Student: The target is S-adenosylmethionine decarboxylase from a Thorarchaeota archaeon, possibly just one domain: MMSLGVSVLIDLFGVTDPRPHQADWWERTLEDAVRVAGLTEIGLLAHQFPDQLHPGAGGLGHERPGGATAVALLAESHISVHTWPEFGRVLVDILTCGSNMDVDAVADLIEKSVPHTDMVVTRVPRGGDHE

The starting design is an antibody Fv, with its heavy chain (HC) and light chain (LC) each numbered sequentially: VH: QVQLVQSGAEVKKPGASVKVSCKASGYTNTSLAISWVRQAPGQGLEWMGVIFYFGRTNYAQKLQGRVTMTTDTSTSTAYMELRSLRSDDTAVYYCARVVSGAAIVWGQGTTVTVSS VL: DIQMTQSPSSLSASVGDRVTITCRASEDIYNVLSWYQQKPGKAPKLLIYADDILHTGVPSRFSGSGSGTDFTLTISSLQPEDFATYYCQQGYIGWTFGQGTKLEIK

Backbone model:
């Protein structure tokens, strides 16, 4: 069956470096990803979640840094990111509907820019004929 | 807990080609980037190239035109073919899984001997 | 190509010594730098990646530091099993290995 597009799902584990949990870091990284893949950016939005006090036993607390979420809106598709510093996780979604997106270039950039201990990359065909 | 298992040793004559396989065990839900590295006897490690998650390749400049890297996703197997072999291609050939720009897991190595 | 210059080429040391090995890149590779250990007849083994992150199962006596172009691998108290050849590797643009440092028992 032909698909209309492909979702590429990138799960990064063991992301303990605080930088990839910041919205401004993802603004820059997504701009670079758009450039390396030769894409046309329509818009880019990133949001920084505030740090939260995480209560400990006996009323003692500690602060956990807030994560970030971001999306690059593209003429052909989109790239989105969401981070969970409390779990050391970063999730990246790439939807591509065009032959001009170099998904491997995006994945390579993310893989070497975000220090991590493991990475899962999956591909899901989208919008094809079905029963 | 990825393991990479490579094909067995090969003896070739100059001008021939060799194709080394690298099978990943336990991967049913992820695409891998696989880097290939060789080591001539008594020498250091030499990068040959990489095949990325969905088939894009980047080859070492020295080997452009002589090397082809492919994957078969149905068998979780990567392949490296080196053509027009010369005696200085005698080496142990390794595949490695790429994570964070590094070779996190290595195959056991495949010895390729090129002799006349 | 990014050149990686590793120093020293060989080093003699005793069990218990603190050992440092350095690696210099010809241009900025940020923190995309790895260290490997290799024993004769074996595949290399990853020690450190992303400059200073210790790979799972690697003893804590190994550490990495540096940034940009200058990087250091440190073994804080040398053990008998640490005598091997060590390689640095940049992964920023393609891969380049240093020429190796052979660590020998004094």
């Amino acid at each position: 069956m032909m698909s209309l597009g492909v979702s590429v799902l990138i799960d990064l584990f063991g992301v303990t470096d605080p930088r990839p949990h910041q919205a401004d870091w993802w603004e820059r990284t997504l701009e670079d990803a758009v450039r390396v893949a030769g894409l046309t950016e329509i818009g880019l939005l990133a949001h920084q979640f505030p740090d939260q006090l995480h209560p400990g036993a006996g009323g003692l607390g500690h602060e956990r840094p807030g994560g970030a979420t971001a999306v690059a809106l593209l003429a052909e598709s989109h790239i989105s990111v969401h981070t969970w510093p409390e779990f050391g996780r970063v999730l990246v979604d790439i939807l591509t509907c065009g032959s001009n997106m170099d998904v491997d270039a995006v994945a390579d950039l993310i893989e070497k820019s975000v220090p991590h201990t493991d990475m899962v990359v999956t591909r899901v065909p989208r919008g094809g004929d079905h029963e | 807990q990825v393991q990479l298992v490579q094909s067995g040793a090969e003896v070739k004559k100059p001008g021939a080609s060799v194709k080394v396989s690298c099978k990943a065990s336990g991967y049913t839900n992820t695409s891998l980037a696989i880097s290939w590295v060789r080591q001539a006897p008594g020498q250091g490690l030499e990068w040959m190239g990489v095949i990325f998650y969905f088939g894009r390749t980047n080859y070492a400049q020295k080997l452009q035109g002589r090397v082809t890297m492919t994957t078969d996703t149905s068998t979780s197997t990567a392949y490296m073919e080196l053509r027009s072999l010369r005696s200085d291609d005698t080496a142990v050939y390794y595949c490695a899984r790429v994570v964070s720009g590094a070779a996190i897991v290595w195959g056991q190595g495949t010895t390729v001997t090129v002799s006349s | 190509d990014i050149q990686m210059t590793q120093s020293p080429s060989s080093l003699s040391a005793s069990v218990g010594d603190r050992v440092t090995i350095t690696c210099r890149a010809s241009e900025d590779i940020y923190n995309v730098l790895s260290w490997y250990q290799q024993k004769p007849g074996k595949a290399p083994k990853l020690l450190i990646y992303a400059d200073d992150i210790l790979h799972t199962g690697v003893p804590s006596r190994f550490s990495g530091s540096g940034s940009g172009t200058d990087f250091t691998l440190t073994i804080s108290s040398l053990q008998p099993e640490d005598f091997a050849t060590y390689y640095c590797q940049q992964g920023y643009i393609g891969w380049t290995f240093g020429q190796g440092t052979k660590l020998e028992i004094k």

How does it sit?

Tutor: HC CDR-H1 lies along the target strand at V120 and V121, while CDR-H2 gathers around D104 on a neighbouring helix. CDR-H3 reaches the target's E111, H116, D118 and M119, and the LC meets K112, P115 and H116. All structures and outcomes here are computed predictions rather than experimental measurements.

Student: What happens with HC R56T and HC S100G together?

Tutor: Predicted affinity falls. In CDR-H2, T56 trades arginine's salt bridge to target D102 for another hydrogen bond to D104. In CDR-H3, G100 loses serine's hydrogen bonds to target H116. HC T30 also leaves the strand. Either mutation could be responsible, and the starting design remains the current lead.

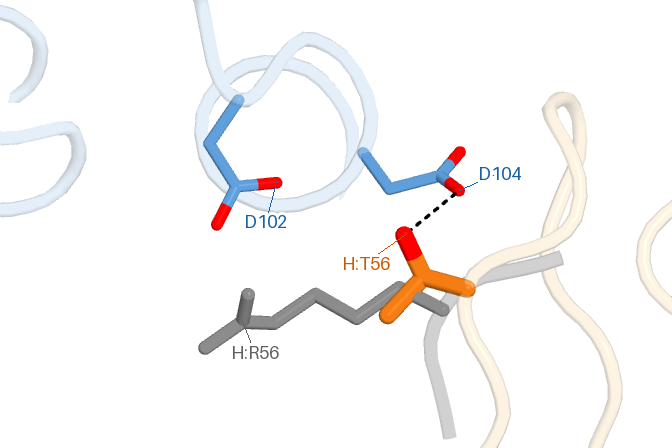
HC R56T near target D102 and D104, with the old side chain gray, the new one orange and target residues blue. These views use one predicted model apiece and draw its polar contacts as dashes; only those that persist from model to model count as bonds in the text.

Student: And HC R56S alone?

Tutor: Predicted affinity rises, making this the current lead. Serine also gives up the D102 salt bridge and adds a hydrogen bond to target D104, so a short hydroxyl side chain seems to suit this spot. That casts suspicion on S100G in the previous variant, though threonine's extra methyl could also matter.

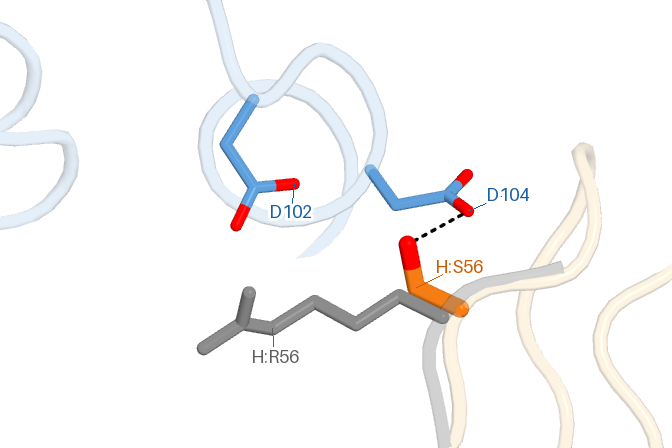
HC R56S beside target D102 and D104.

Student: What about LC Y49S, in the framework?

Tutor: Predicted affinity is far lower. Tyrosine hydrogen-bonds to the target's H116 backbone, whereas serine makes no lasting contact. HC T30 and F52 lose contacts too, suggesting that the large ring helps position the whole Fv.

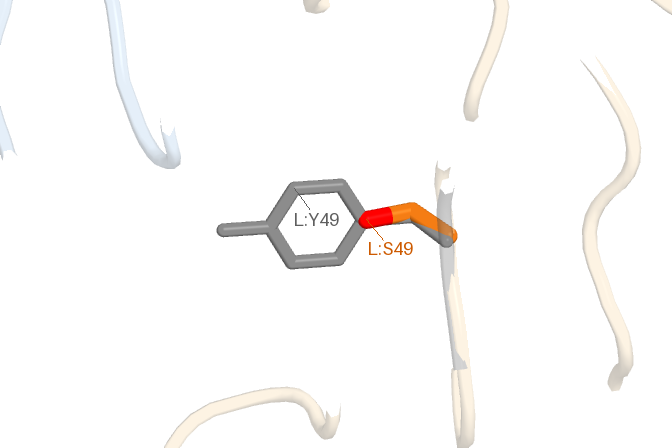
LC Y49S, with the old binder overlaid on the new pose.

Student: How does HC F52I fare?

Tutor: It is expected to reduce affinity sharply. Phenylalanine rests against target D104 and D108, and the isoleucine variant cannot be placed reliably. A flat ring probably covers this helix surface better than a branched side chain.

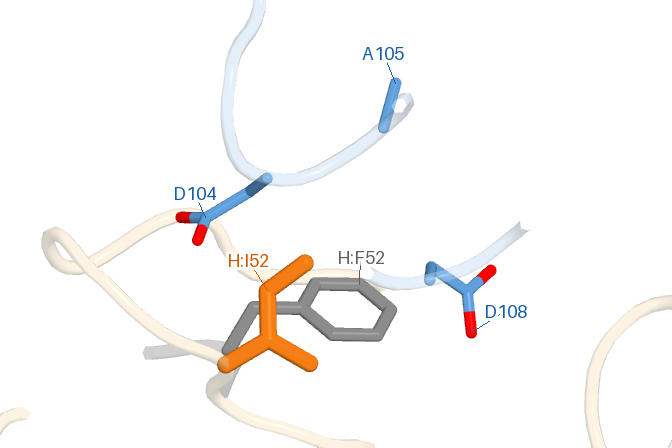
HC F52I overlaid on the lead's pose, near target D104, A105 and D108.

Student: And HC I104V, in CDR-H3?

Tutor: Predicted affinity is about the same, so the lead stays. Isoleucine only grazes target T117, and valine's loss of that contact seems to cost little.

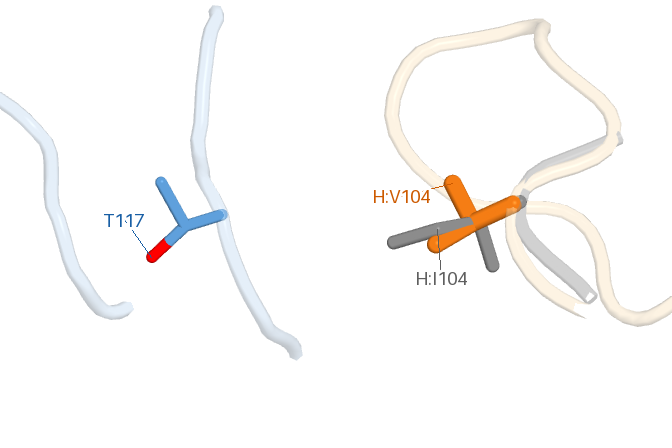
HC I104V near target T117.

Student: What does HC F54K do?

Tutor: Predicted affinity falls steeply, and the binding mode becomes uncertain. F54 nestles among target V8, V103, D104, V121 and R123. Lysine would put a charge among those valines and near an arginine, a likely mismatch.

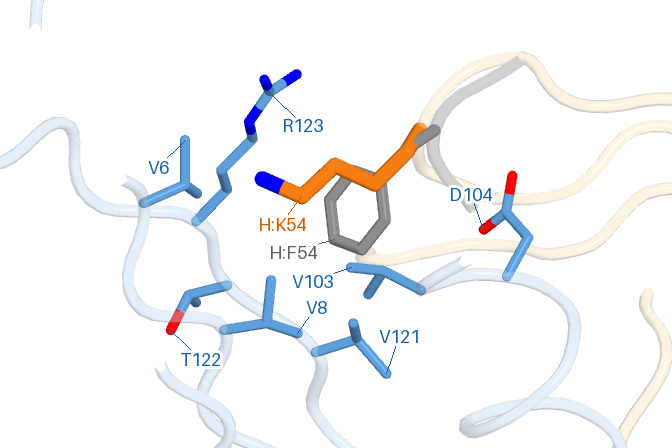
HC F54K overlaid on the lead's pose, among target V8, V103, V121 and R123.

Student: What about HC G101A?

Tutor: Predicted affinity is much lower, with no dependable pose. G101 hydrogen-bonds through its backbone to target E111. Even a methyl may crowd that approach or disfavor the loop's shape.

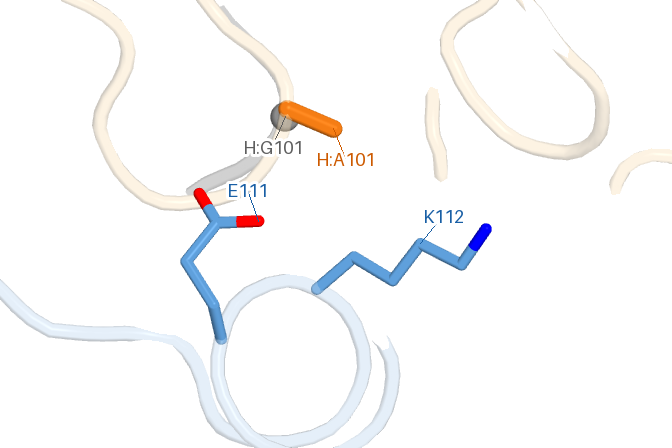
HC G101A overlaid on the lead's pose, by target E111 and K112.

Student: Suppose HC F52W is paired with HC G55S?

Tutor: The pair is expected to reduce affinity greatly, and no clear pose emerges. Tryptophan may be too bulky against target D104 and D108, or serine may distort the turn where G55's backbone bonds to D104. Their effects cannot be separated.

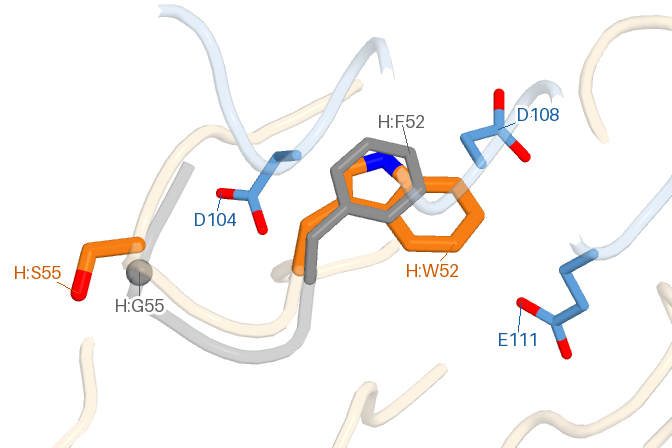
HC F52W and G55S near target D104, D108 and E111.

Student: And HC F54R with HC I104L?

Tutor: Predicted affinity falls a long way, leaving the placement unresolved. Arginine, like lysine, would bring charge into the target's valine patch. That makes F54R the likelier cause, since HC I104 is peripheral, but leucine is untested alone.

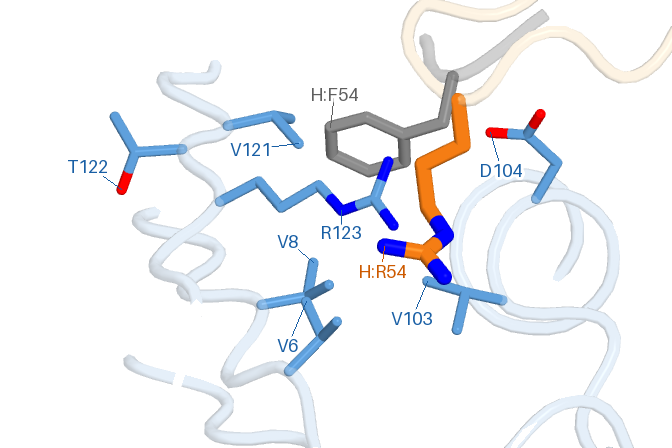
HC F54R overlaid on the lead's pose, among target V8, V103, V121 and R123.

Student: How about HC G101N?

Tutor: Predicted affinity is far lower. Asparagine leans against target K112 but loses the backbone bond to E111, while HC T30, F52 and F54 each shed a contact. Accommodating a side chain here apparently shifts the wider interface.

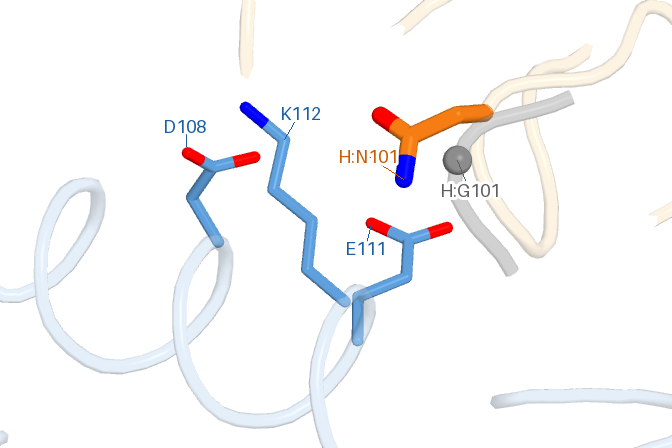
HC G101N beside target D108, E111 and K112.

Student: What comes of HC S56L plus LC Y49A?

Tutor: Predicted affinity falls heavily, and the complex has no trustworthy arrangement. Leucine lacks a hydroxyl to offer target D104, and alanine removes the ring that reaches H116. Either loss could contribute.

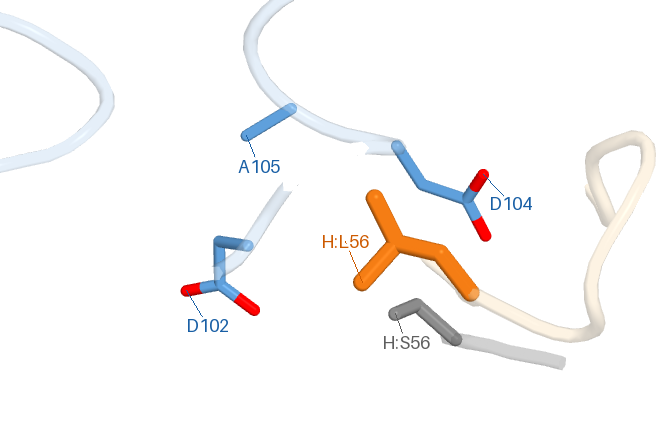
HC S56L near target D102, D104 and A105.

Student: And HC Y27D with HC R97Y?

Tutor: Together they are expected to reduce affinity severely, with no convincing pose. In the lead, Y27 can hydrogen-bond to target D118, while R97 forms a salt bridge with it and bonds to the M119 backbone. Removing a positive charge and adding a negative one probably makes D118 a poor partner.

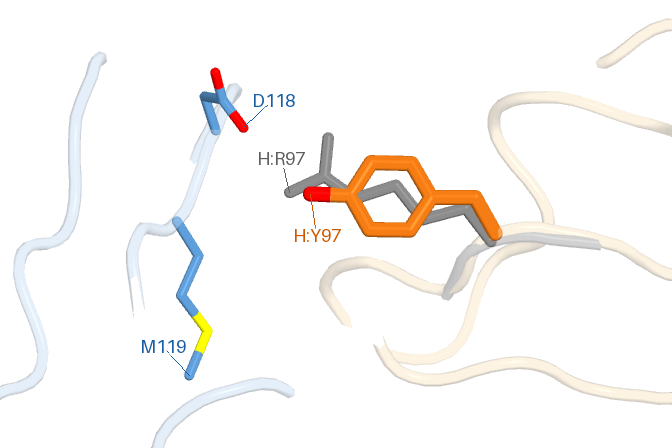
HC R97Y overlaid on the lead's pose, by target D118 and M119.

Student: What about HC V99T with LC Y49F?

Tutor: Predicted affinity is higher, and both mutations join the current lead. V99 rests against target H116, whereas T99 contacts T117 and bonds through its backbone to E111. F49 loses the H116 hydrogen bond but still brushes P115, H116 and T117. Neither mutation can take sole credit, but tyrosine's hydroxyl appears dispensable in this pairing.

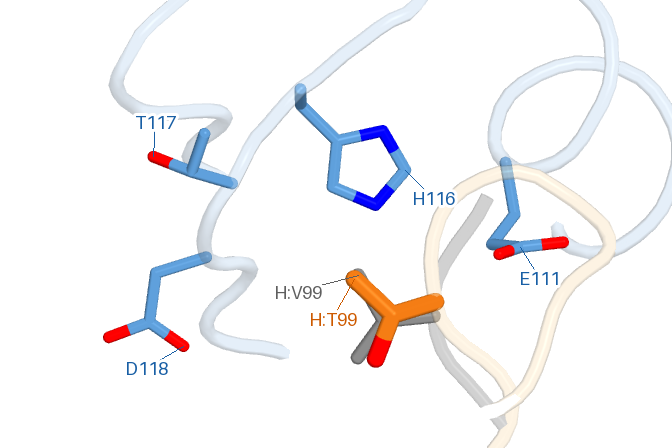
HC V99T among target E111, H116, T117 and D118.

Student: How does HC G101R do?

Tutor: Predicted affinity falls dramatically, and the variant finds no reliable position. Although nearby target D108 and E111 are acidic, arginine fails like alanine and asparagine. Glycine's small size or backbone freedom seems to outweigh charge pairing.

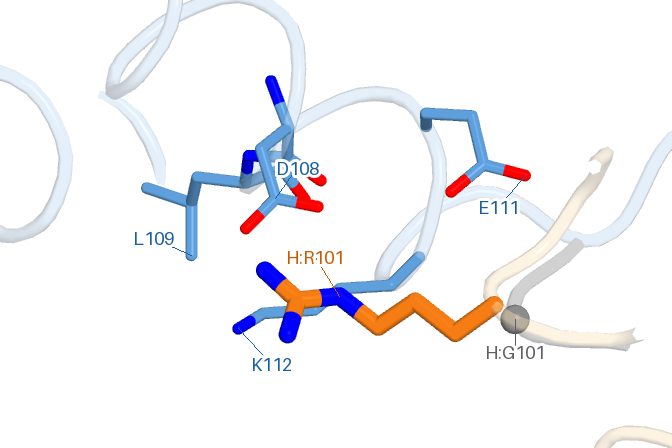
HC G101R overlaid on the lead's pose, near target D108, E111 and K112.

Student: And HC Y27F, in CDR-H1?

Tutor: Predicted affinity is essentially unchanged, and the mutation is not kept. Tyrosine only skims target D118 in this lead, and phenylalanine makes no regular contact, so the hydroxyl seems to add little.

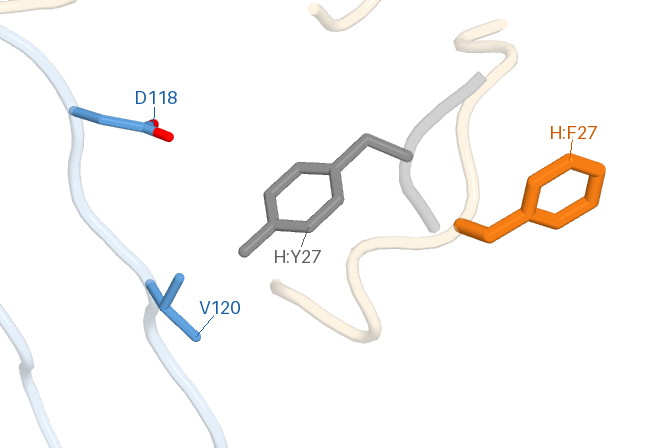
HC Y27F near target D118 and V120.

Student: What does HC F52Y change?

Tutor: Predicted affinity holds level, so F52 stays. Tyrosine lies against target D104 and D108 just as phenylalanine does, supporting a preference for a flat ring of this size.

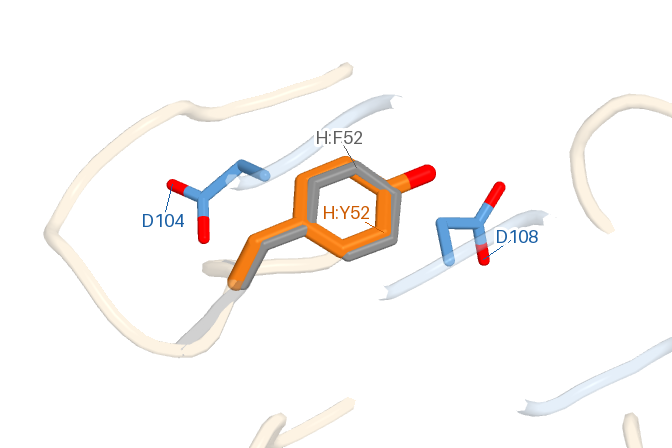
HC F52Y beside target D104 and D108.

Student: And LC F49M with LC G91E?

Tutor: Predicted affinity is much lower. Methionine settles against target T117, while E91 in CDR-L3, like glycine, scarcely reaches K112. HC T30 loses its hold on the strand. Losing the ring may matter, but the local contacts do not explain the drop or single out either mutation.

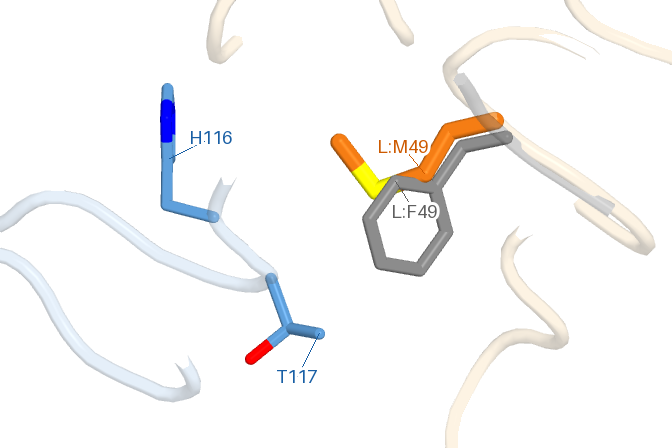
LC F49M near target H116 and T117, with the old binder overlaid on the new pose.

Student: Which design is best overall?

Tutor: The one carrying HC R56S, HC V99T and LC Y49F. Its predicted affinity is far higher than the starting design's, and its interface is modelled with confidence: VH: QVQLVQSGAEVKKPGASVKVSCKASGYTNTSLAISWVRQAPGQGLEWMGVIFYFGSTNYAQKLQGRVTMTTDTSTSTAYMELRSLRSDDTAVYYCARVTSGAAIVWGQGTTVTVSS VL: DIQMTQSPSSLSASVGDRVTITCRASEDIYNVLSWYQQKPGKAPKLLIFADDILHTGVPSRFSGSGSGTDFTLTISSLQPEDFATYYCQQGYIGWTFGQGTKLEIK

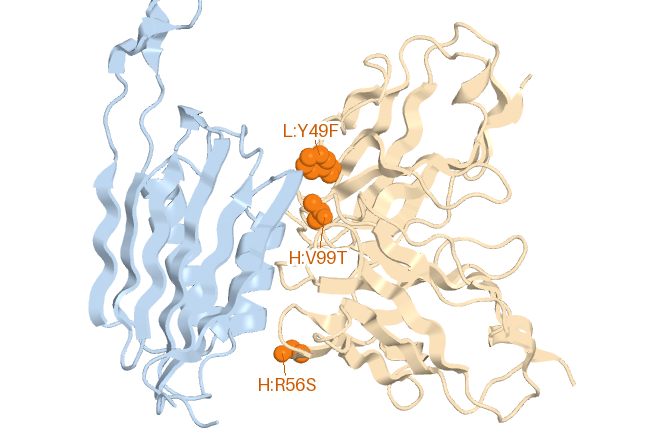
The whole final complex, with the target pale blue, the binder pale orange and the changed side chains as orange spheres.

Student: So what does this target want from a binder?

Tutor: The predictions favor phenylalanine at HC 54 for the target's valine patch, phenylalanine or tyrosine at HC 52 against the helix, and serine at HC 56 for target D104. They favor glycine at HC 101, whose backbone meets target E111. Threonine at HC 99 and phenylalanine at LC 49 are supported as a pair.

The best model also retains HC T30, S31 and Y53 against target V121, HC G55 at D104, HC R97 at D118 and HC S100 at H116, though none is tested alone. HC 27 and HC 104 tolerate conservative changes. The predictions argue against positive charge at HC 54, adding a side chain at HC 101, isoleucine at HC 52, and giving up the aromatic ring at LC 49.